Designing a minibinder against a YhcH/YjgK/YiaL family protein

How can a small helical protein grip a surface where greasy side chains, exposed backbone and charges of both signs lie close together? Covering the greasy parts is favorable, but any polar group covered along with them loses its water and needs a new partner. That was the problem posed by a patch of strands and loops on our target, a YhcH/YjgK/YiaL family protein from Bacillota. The structures and binding changes here were all computed by a predictive model, not measured.

The target sequence was: MIFSNIETGEAIEKKYTEPVVRAIRYLQEHQHEFALMETGIYPIEGDDFFVQVFDVTTRDKEEARPEVHRKYVELHYSVEGKERIGFAVDLGKNTVTETLLETKDAIFYAEVNREVELVLEPGDYAIFFPEDVHRPIWEHGGRAAIRRVVIKINEAIL

The starting binder, 79 residues long, was: MYEFKDKKIEKSFKDFLKNKYGLPAEIISEIMKSLKNNAEVFKEQEGDATEEDILIVLQARAEKLGKAAKEALKEYKAQ

A model of the two together, with the target as the first chain:
Amino acid sequence: MIFSNIETGEAIEKKYTEPVVRAIRYLQEHQHEFALMETGIYPIEGDDFFVQVFDVTTRDKEEARPEVHRKYVELHYSVEGKERIGFAVDLGKNTVTETLLETKDAIFYAEVNREVELVLEPGDYAIFFPEDVHRPIWEHGGRAAIRRVVIKINEAIL
Amino acid sequence: MYEFKDKKIEKSFKDFLKNKYGLPAEIISEIMKSLKNNAEVFKEQEGDATEEDILIVLQARAEKLGKAAKEALKEYKAQ
């Protein structure tokens, strides 16, 4: 898991693989456009690298389910508003509540142990690899509409 | 395309826009299309949104439009 901001000035080319660097550079390049873009799915490299821009209403913790994805790395970026995202290291001990690997590339869990809360503000991003449990769209300061970007990277191209 | 689970809610909302605020059918159609496109992206990734969640998004978008129109008018008058 990576939690950072597009304005840190860090040398990301020395830290991360090319596809991860490309995703962060995409955020930096388009940071002033996302609020004005039509919501939708934007393929960059077919199914291997694509961008989702959409609005959601944040949810109570109980409605925000912890999940993992096996095929895709997910980069979450805040455009407008605040999103709380829970993070936990997956040690294979969580109780599965639902498995939707073929339809949604997702496994959902009940409770997760040692969950860390991240609060994403505009400009912040968090990257979850296939082994990272995350609980997205969790409210911070109440139920509100937010705009977010999700970049999906096929783990096969990392 | 996203479909409302309760079509009476969708119809009531369209009727509200038309009958109380006098919005043209073309504008109502574009509002609903845009909202449904957004809800479809959400559904594909996060599961179904409630009708309340969809209306909260609409409320936020309408507030942004109102603010943008005010700023555009101020900018025009400053020329």
């Amino acid at each position: 898991m990576i939690f950072s901001n597009i304005e840190t000035g860090e040398a990301i080319e020395k830290k991360y693989t090319e596809p991860v660097v490309r995703a962060i550079r995409y955020l930096q390049e388009h940071q002033h456009e996302f609020a004005l873009m039509e919501t939708g799915i934007y393929p960059i490299e077919g199914d291997d690298f694509f961008v989702q821009v959409f609005d959601v209403t944040t949810r109570d913790k109980e409605e925000a389910r912890p999940e993992v994805h096996r095929k895709y790395v997910e980069l979450h970026y805040s455009v407008e508003g605040k999103e709380r995202i829970g993070f936990a290291v997956d040690l294979g001990k969580n109780t599965v509540t639902e498995t939707l690997l073929e339809t949604k590339d997702a496994i959902f869990y009940a409770e997760v142990n040692r969950e860390v809360e991240l609060v994403l503000e505009p400009g912040d991003y968090a990257i979850f690899f296939p082994e990272d449990v995350h609980r997205p769209i969790w409210e911070h300061g109440g139920r509100a509409a937010i705009r977010r970007v999700v970049i999906k990277i096929n783990e096969a191209i990392l | 395309m996203y479909e409302f689970k309760d079509k009476k809610i969708e119809k009531s909302f369209k009727d509200f826009l038309k009958n109380k605020y006098g919005l043209p059918a073309e504008i109502i159609s574009e509002i609903m299309k845009s909202l449904k496109n957004n809800a479809e992206v959400f559904k594909e990734q996060e599961g179904d949104a409630t009708e309340e969640d969809i209306l909260i998004v609409l409320q936020a978008r309408a507030e942004k439009l109102g603010k943008a129109a005010k700023e555009a008018l101020k900018e025009y008058k400053a020329q």

From the binder's second helix, N38, V41 and F42 covered target T39, G40 and the strand from F54 to V56. From its third helix, D53, I56 and V57 met target D55 through T57, while binder R61 and K64 formed salt bridges with target D55 and E80, respectively. A script chose the replacements, making each on the best design so far.

The first step was V41F, in the second helix, after which the binder showed about the same predicted affinity as the start. Valine had rested against target G40 and F54. Phenylalanine kept F54 and exchanged G40 for target I41 and Q52, while binder D53 gained a salt bridge to target R59. The new contacts brought no net benefit, and valine stayed.

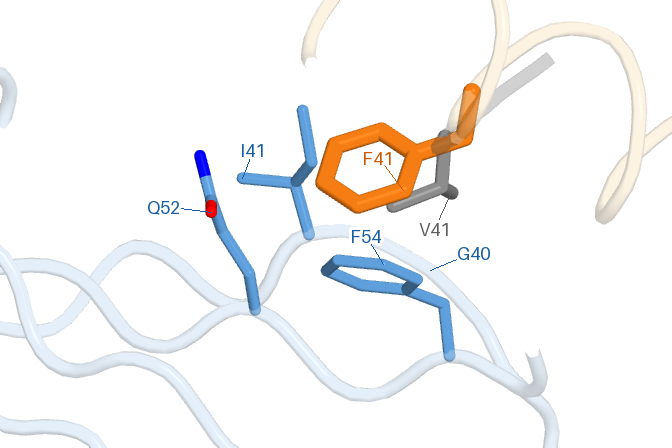
V41F beside target G40, I41, Q52 and F54, with the old side chain gray, the new one orange and target residues blue. Here and below, any dashes link polar atoms that lie close in one sampled model; the text goes by what most predictions agree on, which may be fewer bonds.

Next came I56A, in the third helix, and our model estimated that it diminished binding. Isoleucine had leaned on target T57 and A145, whereas the alanine variant could not be placed reliably. A lone methyl group was probably too short to fill that space.

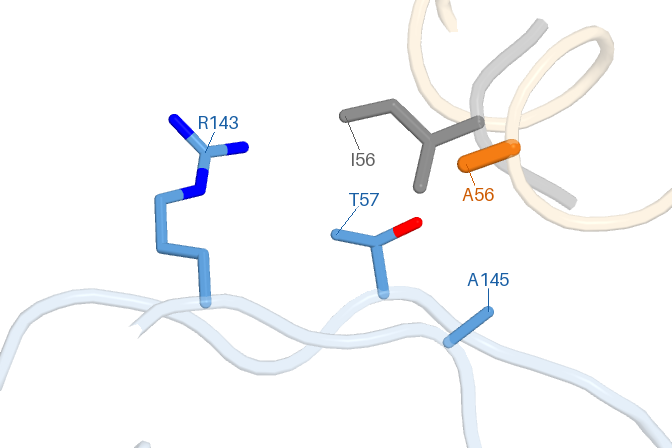
I56A with target T57, R143 and A145.

Scoring of N38I, in the second helix, placed its predicted binding below the best design so far. Asparagine had touched target T39 and D55 and made a hydrogen bond to the D55 backbone. Isoleucine gave no dependable complex to inspect, but its bulkier, wholly nonpolar side chain may have suited these polar neighbors poorly.

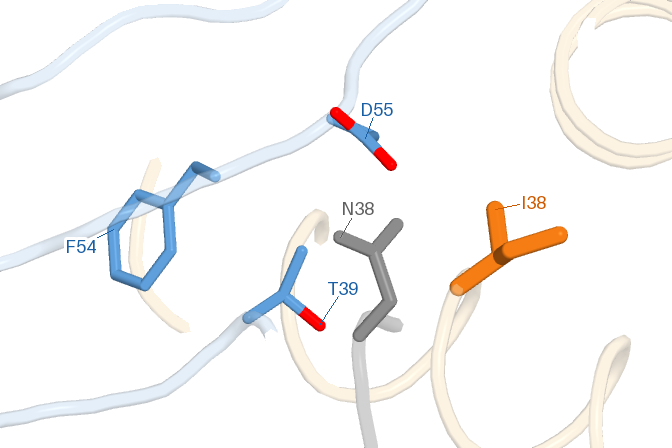
N38I with target T39, F54 and D55.

After N38D, the binder showed a large loss in predicted affinity, and its position on the target became uncertain. Aspartate has nearly the shape of asparagine, so charge was the likely cause: it would have set one carboxylate against another, that of target D55.

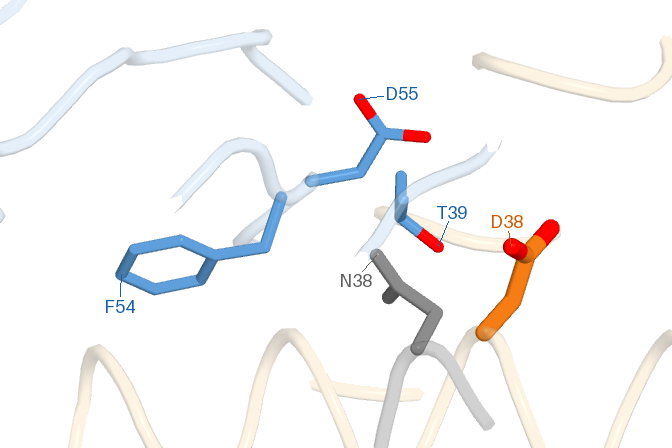
N38D, laid onto the earlier design's pose, with target T39, F54 and D55.

The following step, N38R, put the opposite charge there, and our model estimated that it greatly weakened binding. No trustworthy arrangement emerged. Arginine could in principle have paired with target D55, but it was probably too long for the space asparagine occupied.

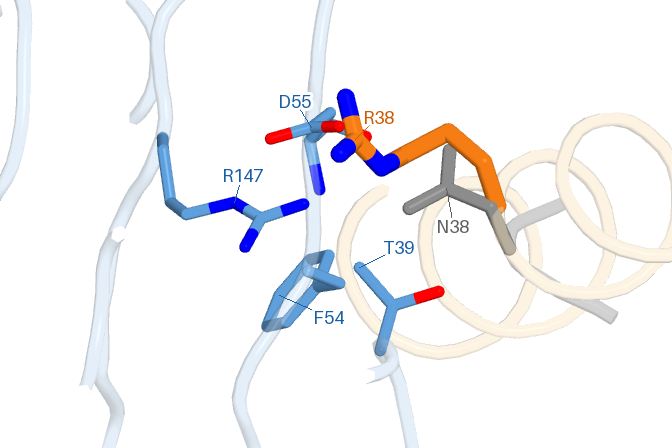
N38R, laid onto the earlier design's pose, with target T39, F54, D55 and R147.

In the third helix, scoring put V57H far below the best design so far in predicted binding. Valine had sat against target D55 and V56, and with histidine the model found no convincing fit. I would infer that a larger, polar ring was hard to accommodate where the helix met the strand.

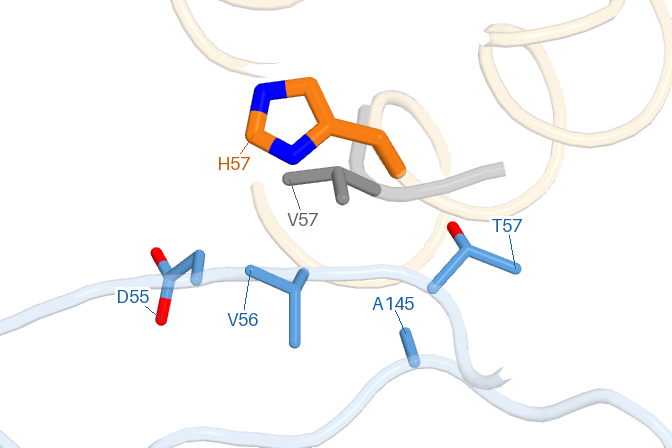
V57H with target D55, V56, T57 and A145.

After R61V, one turn along that helix, predicted affinity fell sharply. Arginine had formed a salt bridge with target D55, despite lying near the positive target R147. The variant's placement was unresolved, but valine has neither the reach nor the polar groups of arginine, which plausibly explained the loss.

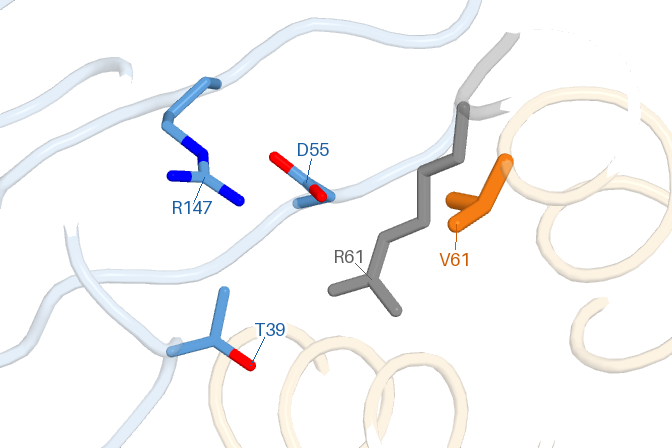
R61V, laid onto the earlier design's pose, with target T39, D55 and R147.

Our model estimated that D53T, also in the third helix, reduced binding. Aspartate had contacted target T57, with a backbone hydrogen bond, and had paired with target R143. Threonine left the complex in doubt, perhaps because a neutral side chain could not supply that salt bridge.

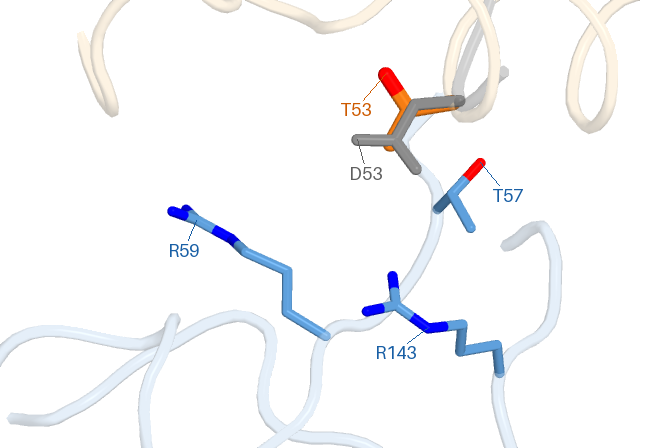
D53T with target T57, R59 and R143.

Scoring of F42M, in the second helix, placed its predicted binding about level with the best design so far. Methionine lay against target F54 and V56 just as phenylalanine had, although binder D48 lost its backbone hydrogen bond to target R59. A flexible hydrophobic chain apparently served as well as a ring, and phenylalanine was retained.

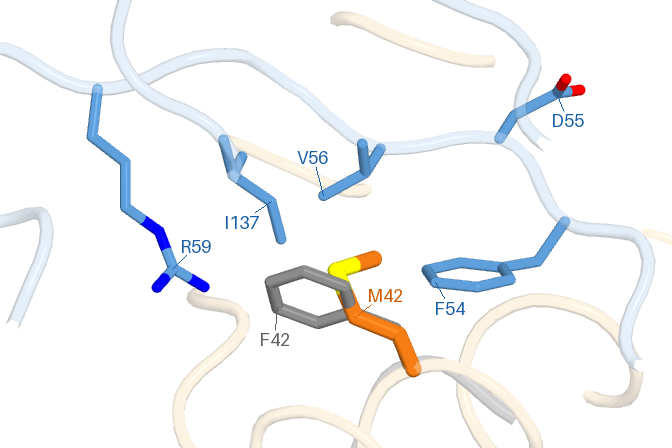
F42M with target F54, D55, V56, R59 and I137.

After N38H, the binder showed a loss in predicted affinity. No clear picture emerged of what replaced asparagine's contacts with target T39 and D55. Histidine can also donate a hydrogen bond, so the size or shape of its ring may have been the difficulty.

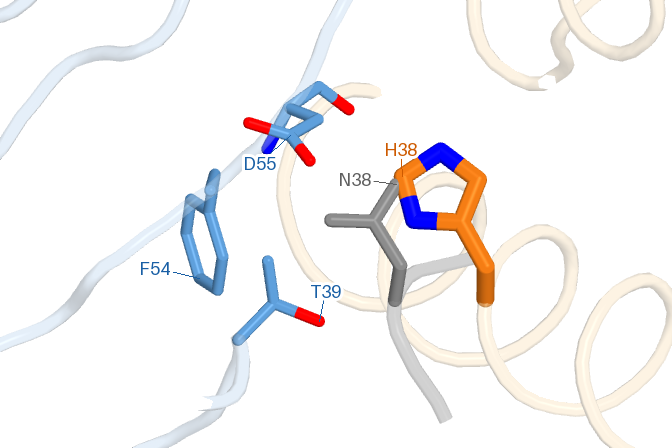
N38H with target T39, F54 and D55.

Then came V57F, which our model estimated to diminish binding severely. Where valine had fitted against target D55 and V56, phenylalanine yielded no reliable structure of the complex. Since polar and nonpolar rings had now fared alike, crowding seemed the likeliest reason.

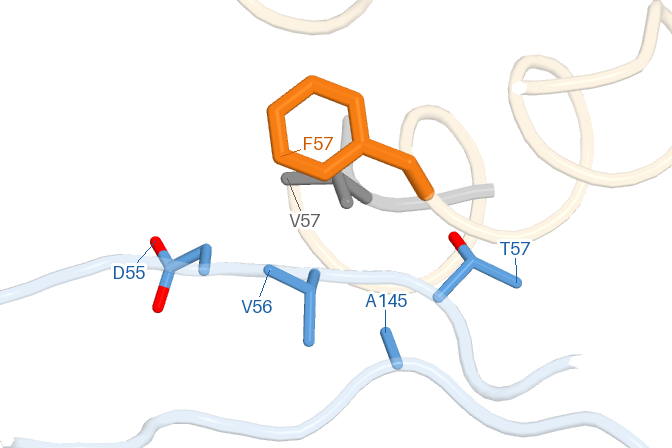
V57F with target D55, V56, T57 and A145.

Scoring of D53E placed its predicted binding above the best design so far. Glutamate kept aspartate's contacts with target T57 and R143 and added a salt bridge to target R59, though it also approached the negative target E63. Elsewhere, binder D48 lost its backbone hydrogen bond to target R59, and binder K64 no longer sat close to target R147. The extra methylene presumably let one carboxylate reach both arginines. D53E was carried forward, the first replacement to be kept.

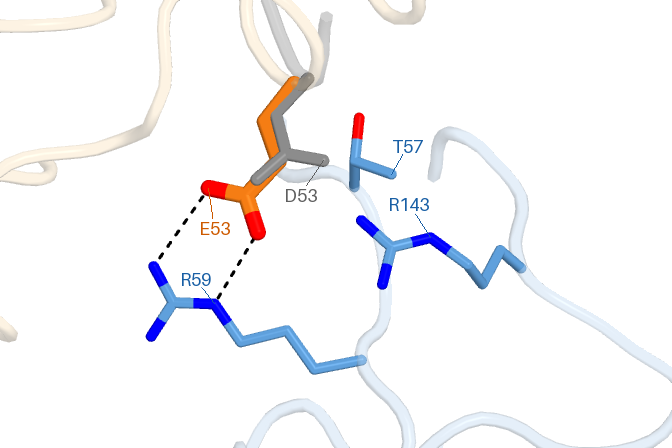
D53E with target T57, R59 and R143.

After N38F was made on that design, the binder showed a steep drop in predicted affinity. It could not be positioned with any certainty, and a large, greasy ring probably had too little room at asparagine's place beside target T39 and D55.

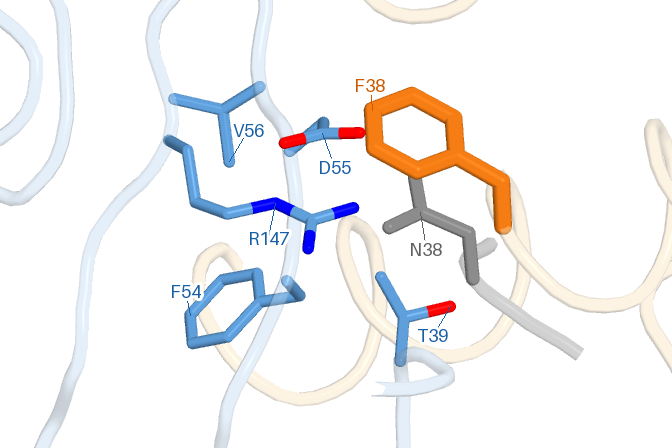
N38F, laid onto the earlier design's pose, with target T39, F54, D55, V56 and R147.

V57F was then tried with E53 in place, and our model estimated that it greatly diminished binding. Again no credible complex formed. The glutamate evidently did not offset the presumed crowding where valine had met the target strand.

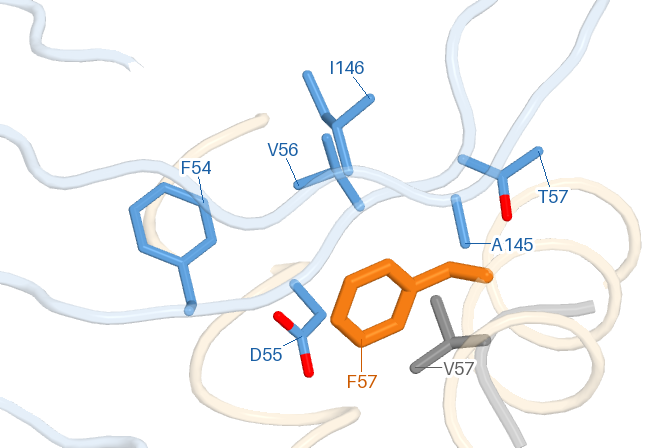
V57F, laid onto the earlier design's pose, with target F54 through T57, A145 and I146.

Scoring of N38T placed its predicted binding far above the best design so far. Threonine still touched target D55, but gave up asparagine's hydrogen bond to that backbone and its contact with target T39. The binder also shifted on the target. Its S34 and N37 gained hydrogen bonds to target E38, its V41 traded target I41 for T39, and its F42 lost contact with target F54 and R59. A compact, neutral side chain may have allowed the helix to settle differently, with the benefit arising at neighboring positions. Asparagine's hydrogen bond had proved dispensable, and N38T was carried forward.

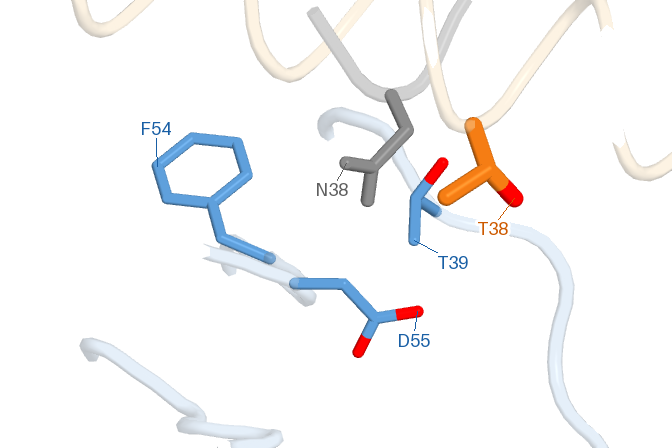
N38T with target T39, F54 and D55.

After E52R, in the third helix, predicted affinity was roughly on a par with the best design so far. Neither glutamate nor arginine made a lasting contact with the target, which probably explained why reversing the charge mattered so little. Glutamate stayed.

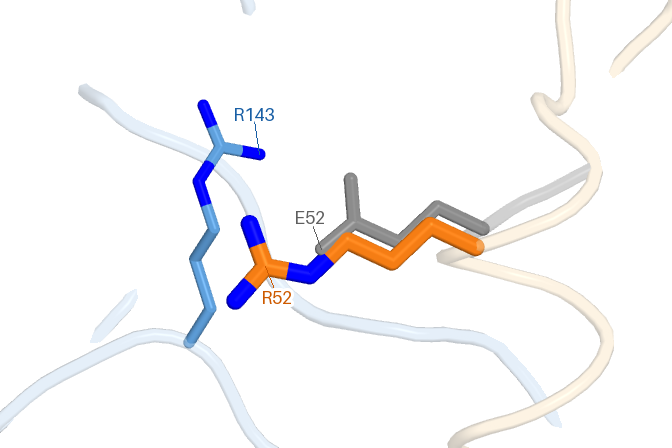
E52R with target R143.

The best design overall carried D53E and N38T, and was predicted to bind far better than the start, with a confidently modelled interface.

Its sequence was: MYEFKDKKIEKSFKDFLKNKYGLPAEIISEIMKSLKNTAEVFKEQEGDATEEEILIVLQARAEKLGKAAKEALKEYKAQ

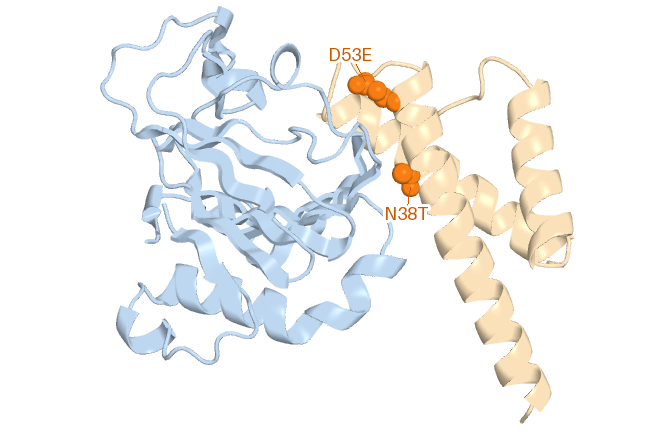
The whole final complex, with the target pale blue, the binder pale orange and the side chains from N38T and D53E as orange spheres.

So what did this target want? The predictions favored compact side chains against its strand at D55 and V56. At binder position 38 that meant small, neutral, polar threonine, ahead of asparagine, and at position 57 it meant valine rather than a ring. Around them they favored hydrophobic cover: binder I56 on target T57 and A145, V41 on target T39, G40 and F54, and F42 on target V56 and T57. Positions 41 and 42 each tolerated another hydrophobic residue.

Farther out, they favored polar side chains that could reach a partner. Glutamate did best at binder position 53, and in the final complex it held target T57 and paired with target R59, as did binder D48, though its bridge to target R143 was gone. Binder R61 had exchanged its salt bridge for hydrogen bonds to the backbone of target A35, L36 and M37. Binder K64 paired with target E80, and binder S34 and N37 bonded to target E38, although these were never varied. The choices the predictions discouraged were bulk or charge at binder position 38, rings at 57, and short, uncharged replacements at 53, 56 and 61.